How does an antibody grip a surface where small alanines and glycines, offering little beyond methyl groups and backbone, sit among charged side chains that are costly to strip of water? That is the problem at this site on a bacterial type 12 methyltransferase.

Target: MVDALPLRPGMRVIEIGRGPGAMAREIAARIGEGHVLAVDRSATAVKQAEAGCAAEIAAGRMSVREASAEDFALLPGEAPYDLAVAIRVGAFDGRFPAAGEQARPRLRAALVPGGKLYIDGGDPLREFPLSQ

Starting antibody Fv: VH: QVQLVQSGAEVKKPGASVKVSCKAFGYTFTNYFIHWVRQAPGQGLEWVGVINPRYGKTRYAQKFQGRVTMTRDTSISTAYMELSRLRSDDTAVYYCARPVNIPGPTPFGYWGQGTMVTVSS VL: DIQMTQSPSSVSASVGDRVTIACQASQSIYNLLNWYQQRPGKAPQLLIYKASTLQSGVPSRFSGSGSGTDFTLTINSLQPEDFATYYCQQSRSGPRTFGGGTKLEIK

A model of the two together, with the target as the first chain:
Amino acid sequence: MVDALPLRPGMRVIEIGRGPGAMAREIAARIGEGHVLAVDRSATAVKQAEAGCAAEIAAGRMSVREASAEDFALLPGEAPYDLAVAIRVGAFDGRFPAAGEQARPRLRAALVPGGKLYIDGGDPLREFPLSQ
Amino acid sequence: QVQLVQSGAEVKKPGASVKVSCKAFGYTFTNYFIHWVRQAPGQGLEWVGVINPRYGKTRYAQKFQGRVTMTRDTSISTAYMELSRLRSDDTAVYYCARPVNIPGPTPFGYWGQGTMVTVSS
Amino acid sequence: DIQMTQSPSSVSASVGDRVTIACQASQSIYNLLNWYQQRPGKAPQLLIYKASTLQSGVPSRFSGSGSGTDFTLTINSLQPEDFATYYCQQSRSGPRTFGGGTKLEIK
């Protein structure tokens, strides 16, 4: 799964909704001095990720944020991200398409021009279009 | 208190190798990358490369690819930079540096004192 | 690689003067621009990061501004300890790159 992402050293990456942060930690290992923001709507998932990724967070290679994709926004002074990934997230996998439509402009605004969202359901990943 | 202490000055002949050490104090060594930056006399700062001390993974500036090797020994919290096939334009002060602890791309908040490497015949 | 162009390469000024140093990136780096001060014979020291955020302990006479490709370091009311070389650095992409430096000398 992580091997299918077009990761480069130094990238800034958003991971949406993947529980205790295992994928975010794998991404952090591959992008080196870049940064991974792990976003989850669940406060429980955020606490689990904070505990499981404490070393990466302490080093500034990861951060964790409680938010939904449909309400996401960059913090003041936060630089945009190069790409995003969402695995088994209802907003993007057909389960909650209205949430996906709300999230689309939010993620487009949080990514650099040409930045993409990758989701499950492809080979093994596919692009979720952010333009309408 | 975070501190980076480097090995002493080196004088080398062209064609030789040099290995500079950087010992870390006051923080968990494996949690932060170590960058290497050099400065030729009277010149600016030039990034040489970076090591992730947890996993030993490195990335080098293209200019140094094939001549530089960065390693570490986590048991003594020490990073190393070795530069081979030295030439006179490698004469410089070599610094190790550690990022600050902030989310996202990190500036270099802590620097070693520098190691002068002089390459002369 | 992102090229950083810094100007002027040197400037002479007097204590109490206001000095402005410019830094330009070859492509957008958003606000991911840092400034360092280096006194003669010393390692560089971080002054400003994220274009405008002062590092702890840096006097308020230092300020930074800019985003995208064009950035400025301003020193108001120069003090004797400010005569040093100043470097910008981008931290947007992998190989960190520095500007060529600006040497600030006493007039």

All structures and changes in binding here are computed, not measured. H: and L: mark heavy and light chain residues, numbered sequentially along each chain; unprefixed residues belong to the target.

Initially, CDR-H1 lies against A58, A59 and R61, while CDR-L1 meets A79, P80 and V112. H:R59 and L:R96 form salt bridges with E33, and L:R92 with D82.

Swapping in H:Y32W/H:R59F/L:N31T is predicted to weaken binding. H:Y32 and L:N31 hydrogen-bond to the backbones of A58 and G77, and phenylalanine cannot replace the salt bridge of H:R59. The mutant cannot be placed reliably, and any of these changes could be responsible.

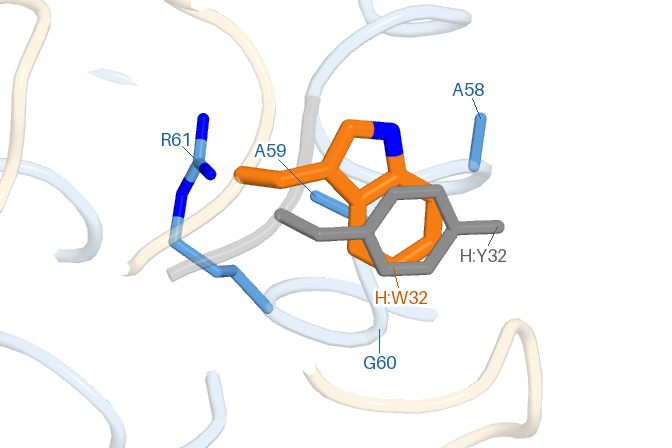
H:Y32W beside target A58, A59, G60 and R61, with the old side chain gray, the new orange and the target blue. The close-ups each come from a single predicted structure, whose polar contacts are dashed; a bond that most other predictions lack is treated as absent in the text.

The mutant with H:Y32L/H:P103H is a weaker predicted hit than the start. Leucine lacks the tyrosine's hydrogen-bonding hydroxyl, while histidine replaces a CDR-H3 proline that brushes target H35, G60 and S63. With the new pose uncertain, neither can be singled out.

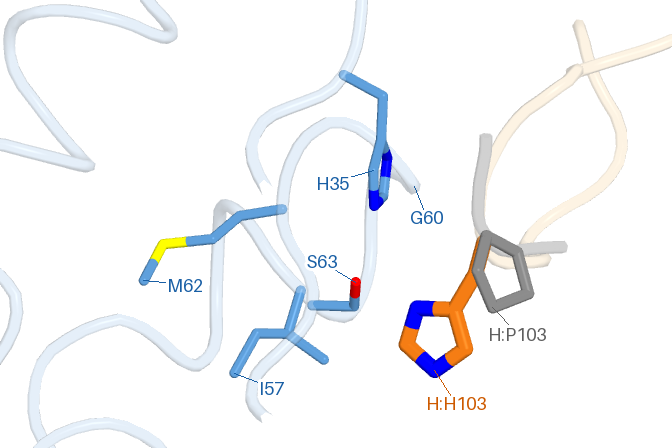
H:P103H near target H35, G60 and S63.

For H:Y55W, predicted affinity falls below that of the start. This CDR-H2 tyrosine only grazes A29. The larger ring may be hard to accommodate, though no dependable pose confirms it.

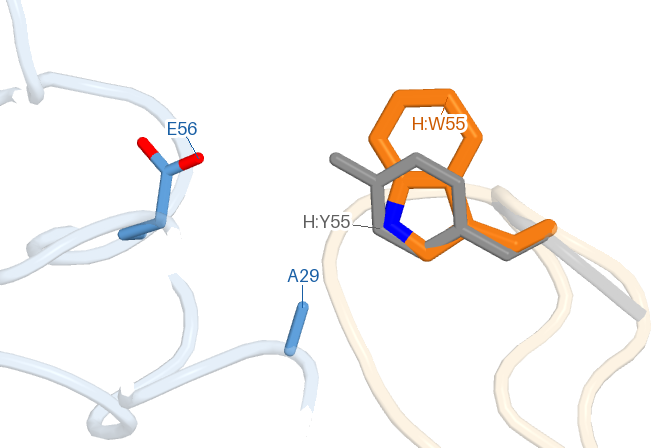
H:Y55W near target A29 and E56.

Introducing H:Y55L is expected to strengthen binding, making this the best design so far. Leucine gives up the faint touch on A29 and finds no lasting partner. Less bulk may help here, but the contacts do not explain the gain.

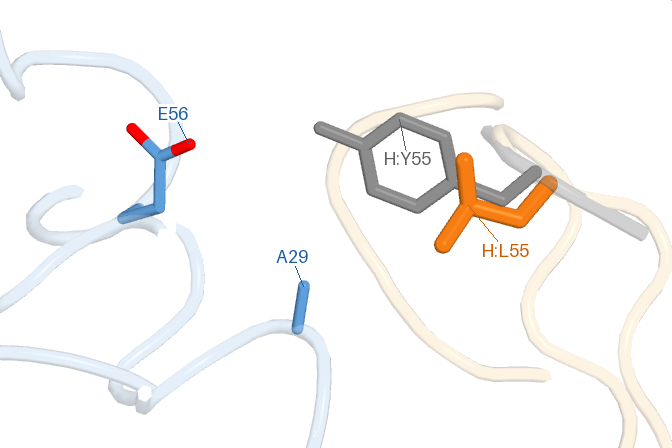
H:Y55L near target A29 and E56.

With H:N31R, the binder is a far weaker predicted hit than the best design so far. This CDR-H1 asparagine hydrogen-bonds to R61 through its backbone. The mutant's geometry is unresolved, but a long cation could crowd the loop or repel R61.

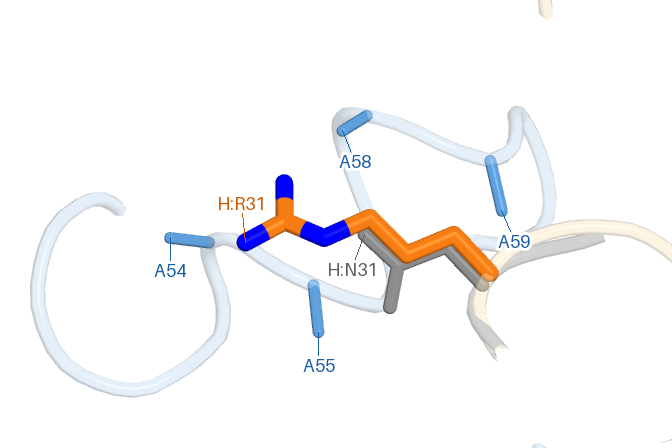
H:N31R beside target A54, A55, A58 and A59.

Computed affinity improves with H:I102K, which is carried forward. The CDR-H3 isoleucine skims G60, and lysine skims both A59 and G60. Such light contacts explain little; perhaps a charged side chain suits a position that the target hardly covers.

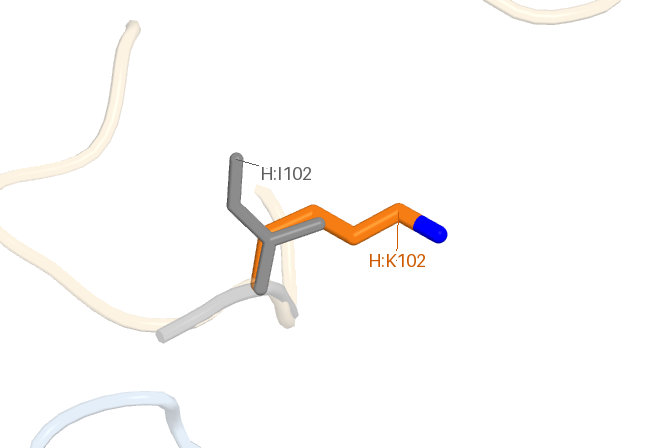
H:I102K, with no target residue close enough to draw.

Swapping in H:Y32V/H:F33G leaves a far weaker predicted binder. H:Y32 rests against A58 and A59, and H:F33 against G32, E33 and R61. No reliable pose emerges, but removing both rings probably strips CDR-H1 of much of its packing surface.

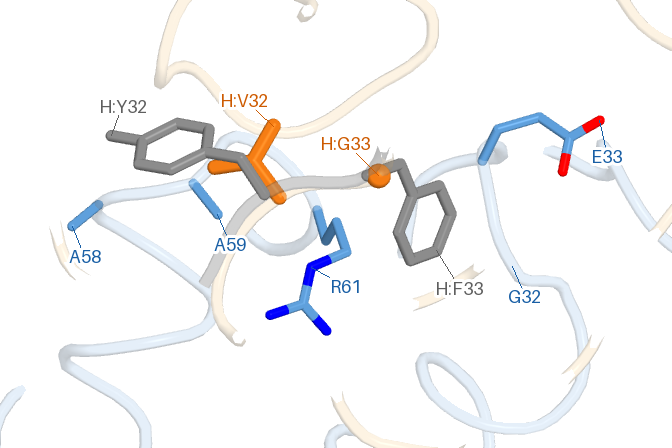
H:Y32V/H:F33G laid onto the earlier design's pose, with target G32, E33, A58, A59 and R61.

The H:N31Y/H:K102F mutant is modelled as a much weaker hit than the best design so far. Aromatic rings replace the asparagine that bonds to R61 and the lysine near A59 and G60, and their placement is uncertain. Crowding at H:31 would also fit the arginine result, though the lost lysine may contribute.

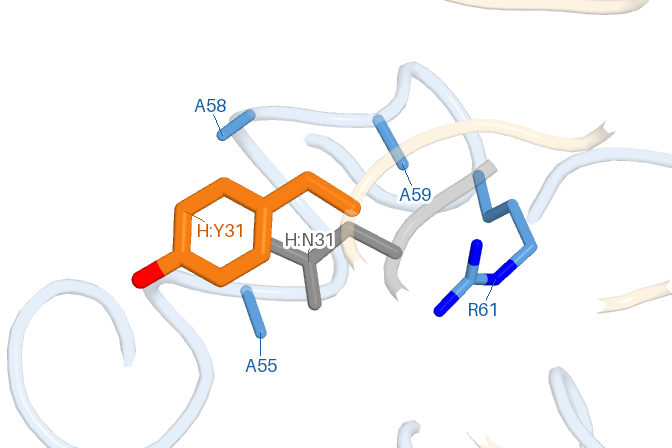
H:N31Y beside target A55, A58, A59 and R61.

For H:Y32L/H:L55Y/H:N101P, predicted affinity rises, and all three mutations are kept. H:L32 loses the tyrosine's hydrogen bond and packing with A58 but still meets A59. H:P101 also settles against A59, where asparagine merely brushed A58, while the restored H:Y55 has no steady contact. Nonpolar packing around the alanine's methyl group may outweigh the lost bond. H:Y32L and a tyrosine at H:55 each appeared in less favored designs earlier, so credit belongs to the combination.

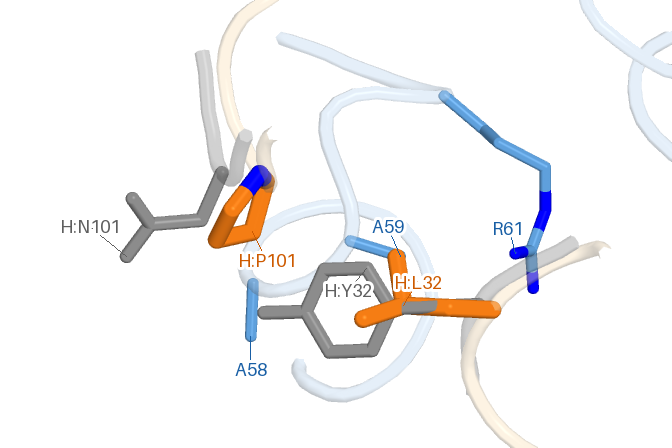
H:Y32L and H:N101P beside target A58, A59 and R61.

Introducing H:H35Y/L:L32R is predicted to weaken binding greatly. The antibody's H:H35 hydrogen-bonds to E33, and L:L32 lies against A79. Tyrosine may be too long for the first role, and arginine brings positive charge near target R12, but there is no trustworthy pose to test either idea.

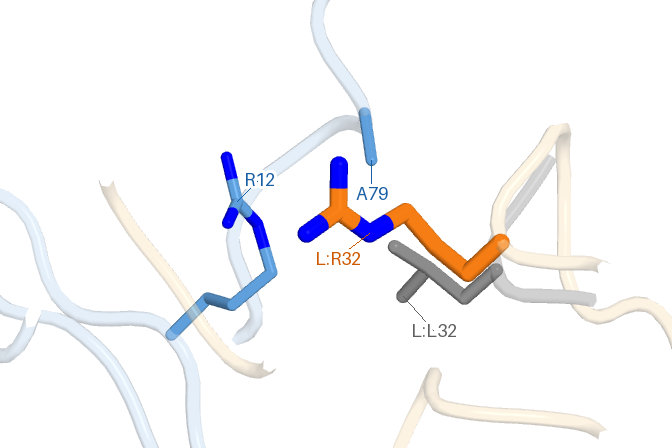
L:L32R near target R12 and A79.

The binder with H:F33L/H:T106K/L:R92Y is a far weaker computed hit. It gives up the ring covering G32, E33 and R61 and the charge that pairs with D82, and adds lysine where threonine had no stable contact. Either loss could matter; the new arrangement is undetermined.

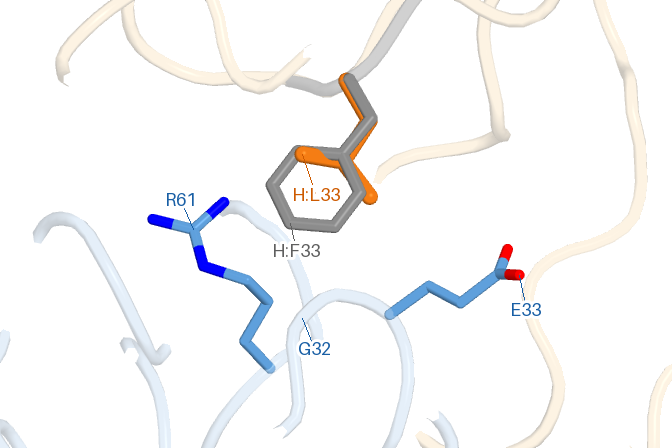
H:F33L laid onto the earlier design's pose, with target G32, E33 and R61.

With H:V100I, modelled affinity improves, giving a new best design so far. Both side chains only graze A59, so the contacts offer no explanation. The extra carbon might help support CDR-H3 itself.

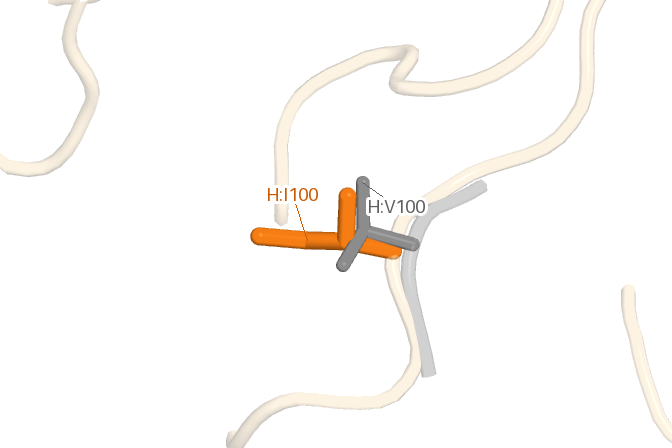
H:V100I, with no target residue near enough to show.

Swapping in H:L32Y/H:P103I/H:G104Y is expected to leave a much weaker binder. H:Y32 regains its hydrogen bond to A58, and H:K102 gains a backbone bond and packing there. However, the backbone bonds of H:G104 to target R12, H35 and G60 give way to tyrosine packing against target H35 and S63. H:I103 loses the proline's contact with that histidine, and H:P105 leaves R12. The gains apparently cannot repay the disruption of a closely fitted loop.

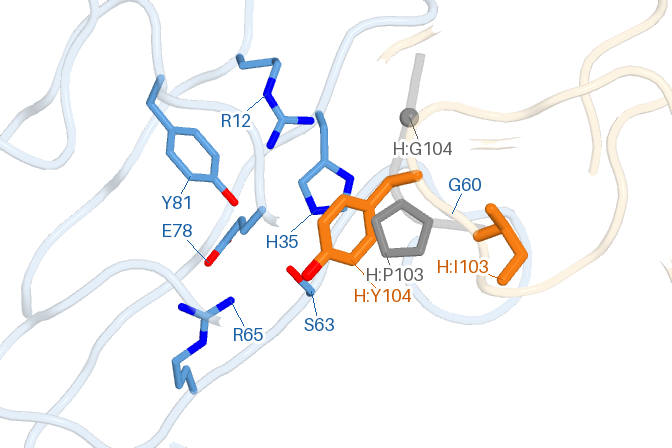
H:P103I and H:G104Y among target residues including R12, H35, G60 and S63.

The H:P101S/H:G104F mutant is a far weaker predicted hit than the best design so far. It replaces both the proline against A59 and the hydrogen-bonded glycine. Its pose is uncertain, but the result again suggests, without isolating the cause, that H:104 has little room for a ring.

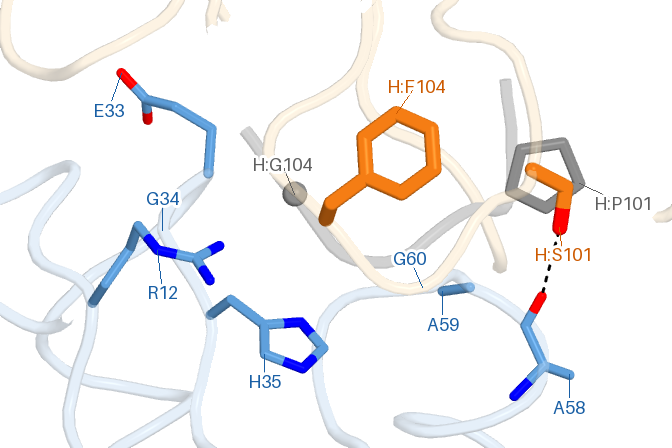
H:P101S/H:G104F among target residues including R12, H35, A59 and G60.

For L:L32I, predicted affinity is about the same, and leucine stays. Both isomers rest against A79, suggesting some freedom in aliphatic shape. Elsewhere, H:G104 loses its bond to target H35 without an evident net cost.

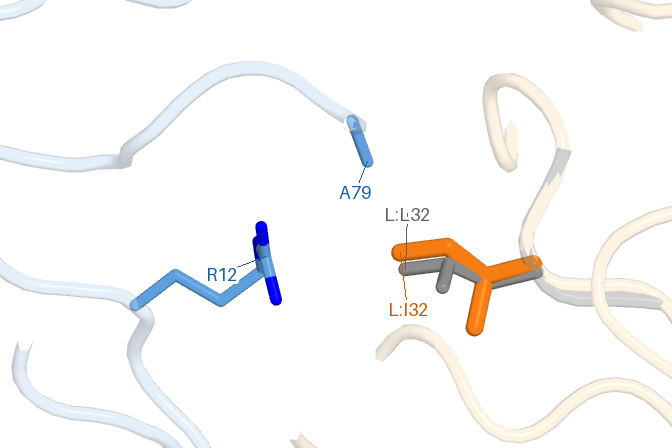
L:L32I near target R12 and A79.

Introducing H:P99L/H:P107G makes a stronger predicted binder, and both mutations are kept. Neither proline had a steady target contact, nor does the glycine, but H:L99 now presses against E33, as does H:H35. The salt bridges from H:R59 and L:R96 to E33 disappear, along with a close approach between the like charges of H:R54 and R61. Removing the prolines may let CDR-H3 resettle, with better packing and less repulsion offsetting the lost ion pairs.

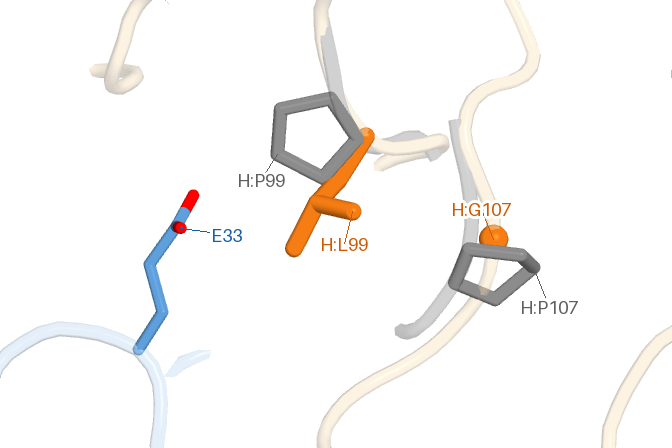
H:P99L/H:P107G with target E33.

This mutant is the best overall, predicted to bind far better than the start and with a confidently modelled interface. It carries H:Y32L/H:P99L/H:V100I/H:N101P/H:I102K/H:P107G.

Final design: VH: QVQLVQSGAEVKKPGASVKVSCKAFGYTFTNLFIHWVRQAPGQGLEWVGVINPRYGKTRYAQKFQGRVTMTRDTSISTAYMELSRLRSDDTAVYYCARLIPKPGPTGFGYWGQGTMVTVSS VL: DIQMTQSPSSVSASVGDRVTIACQASQSIYNLLNWYQQRPGKAPQLLIYKASTLQSGVPSRFSGSGSGTDFTLTINSLQPEDFATYYCQQSRSGPRTFGGGTKLEIK

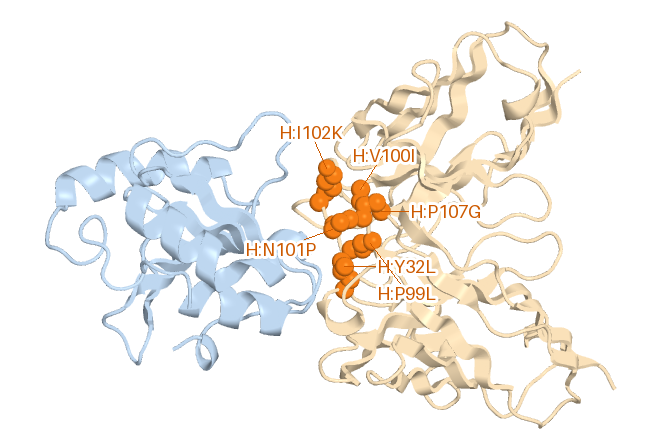
The whole final complex, with the target pale blue, the binder pale orange and side chains that differ from the start as orange spheres.

For this target, the predictions favor compact nonpolar side chains around A59, supplied by H:L32 and H:P101. Around E33 they favor an aromatic H:F33, an aliphatic H:L99 and a hydrogen bond from H:H35; salt bridges to this glutamate appear dispensable in that setting. Glycine at H:104 brings backbone close to target H35 and G60, with H:P105 against R12, while isoleucine at H:100 and lysine at H:102 help despite scant contact. The light chain retains L:Y30 against P80 and V112, L:N31 bonded to G77, leucine or isoleucine against A79, and L:R92 paired with D82.

The predictions disfavor arginine at H:31 and tryptophan at H:55. On the less direct evidence of combined mutations, they also argue against rings at H:31 or H:104, removing the H:F33 ring or the L:R92 charge, enlarging H:H35, and placing a cation at L:32.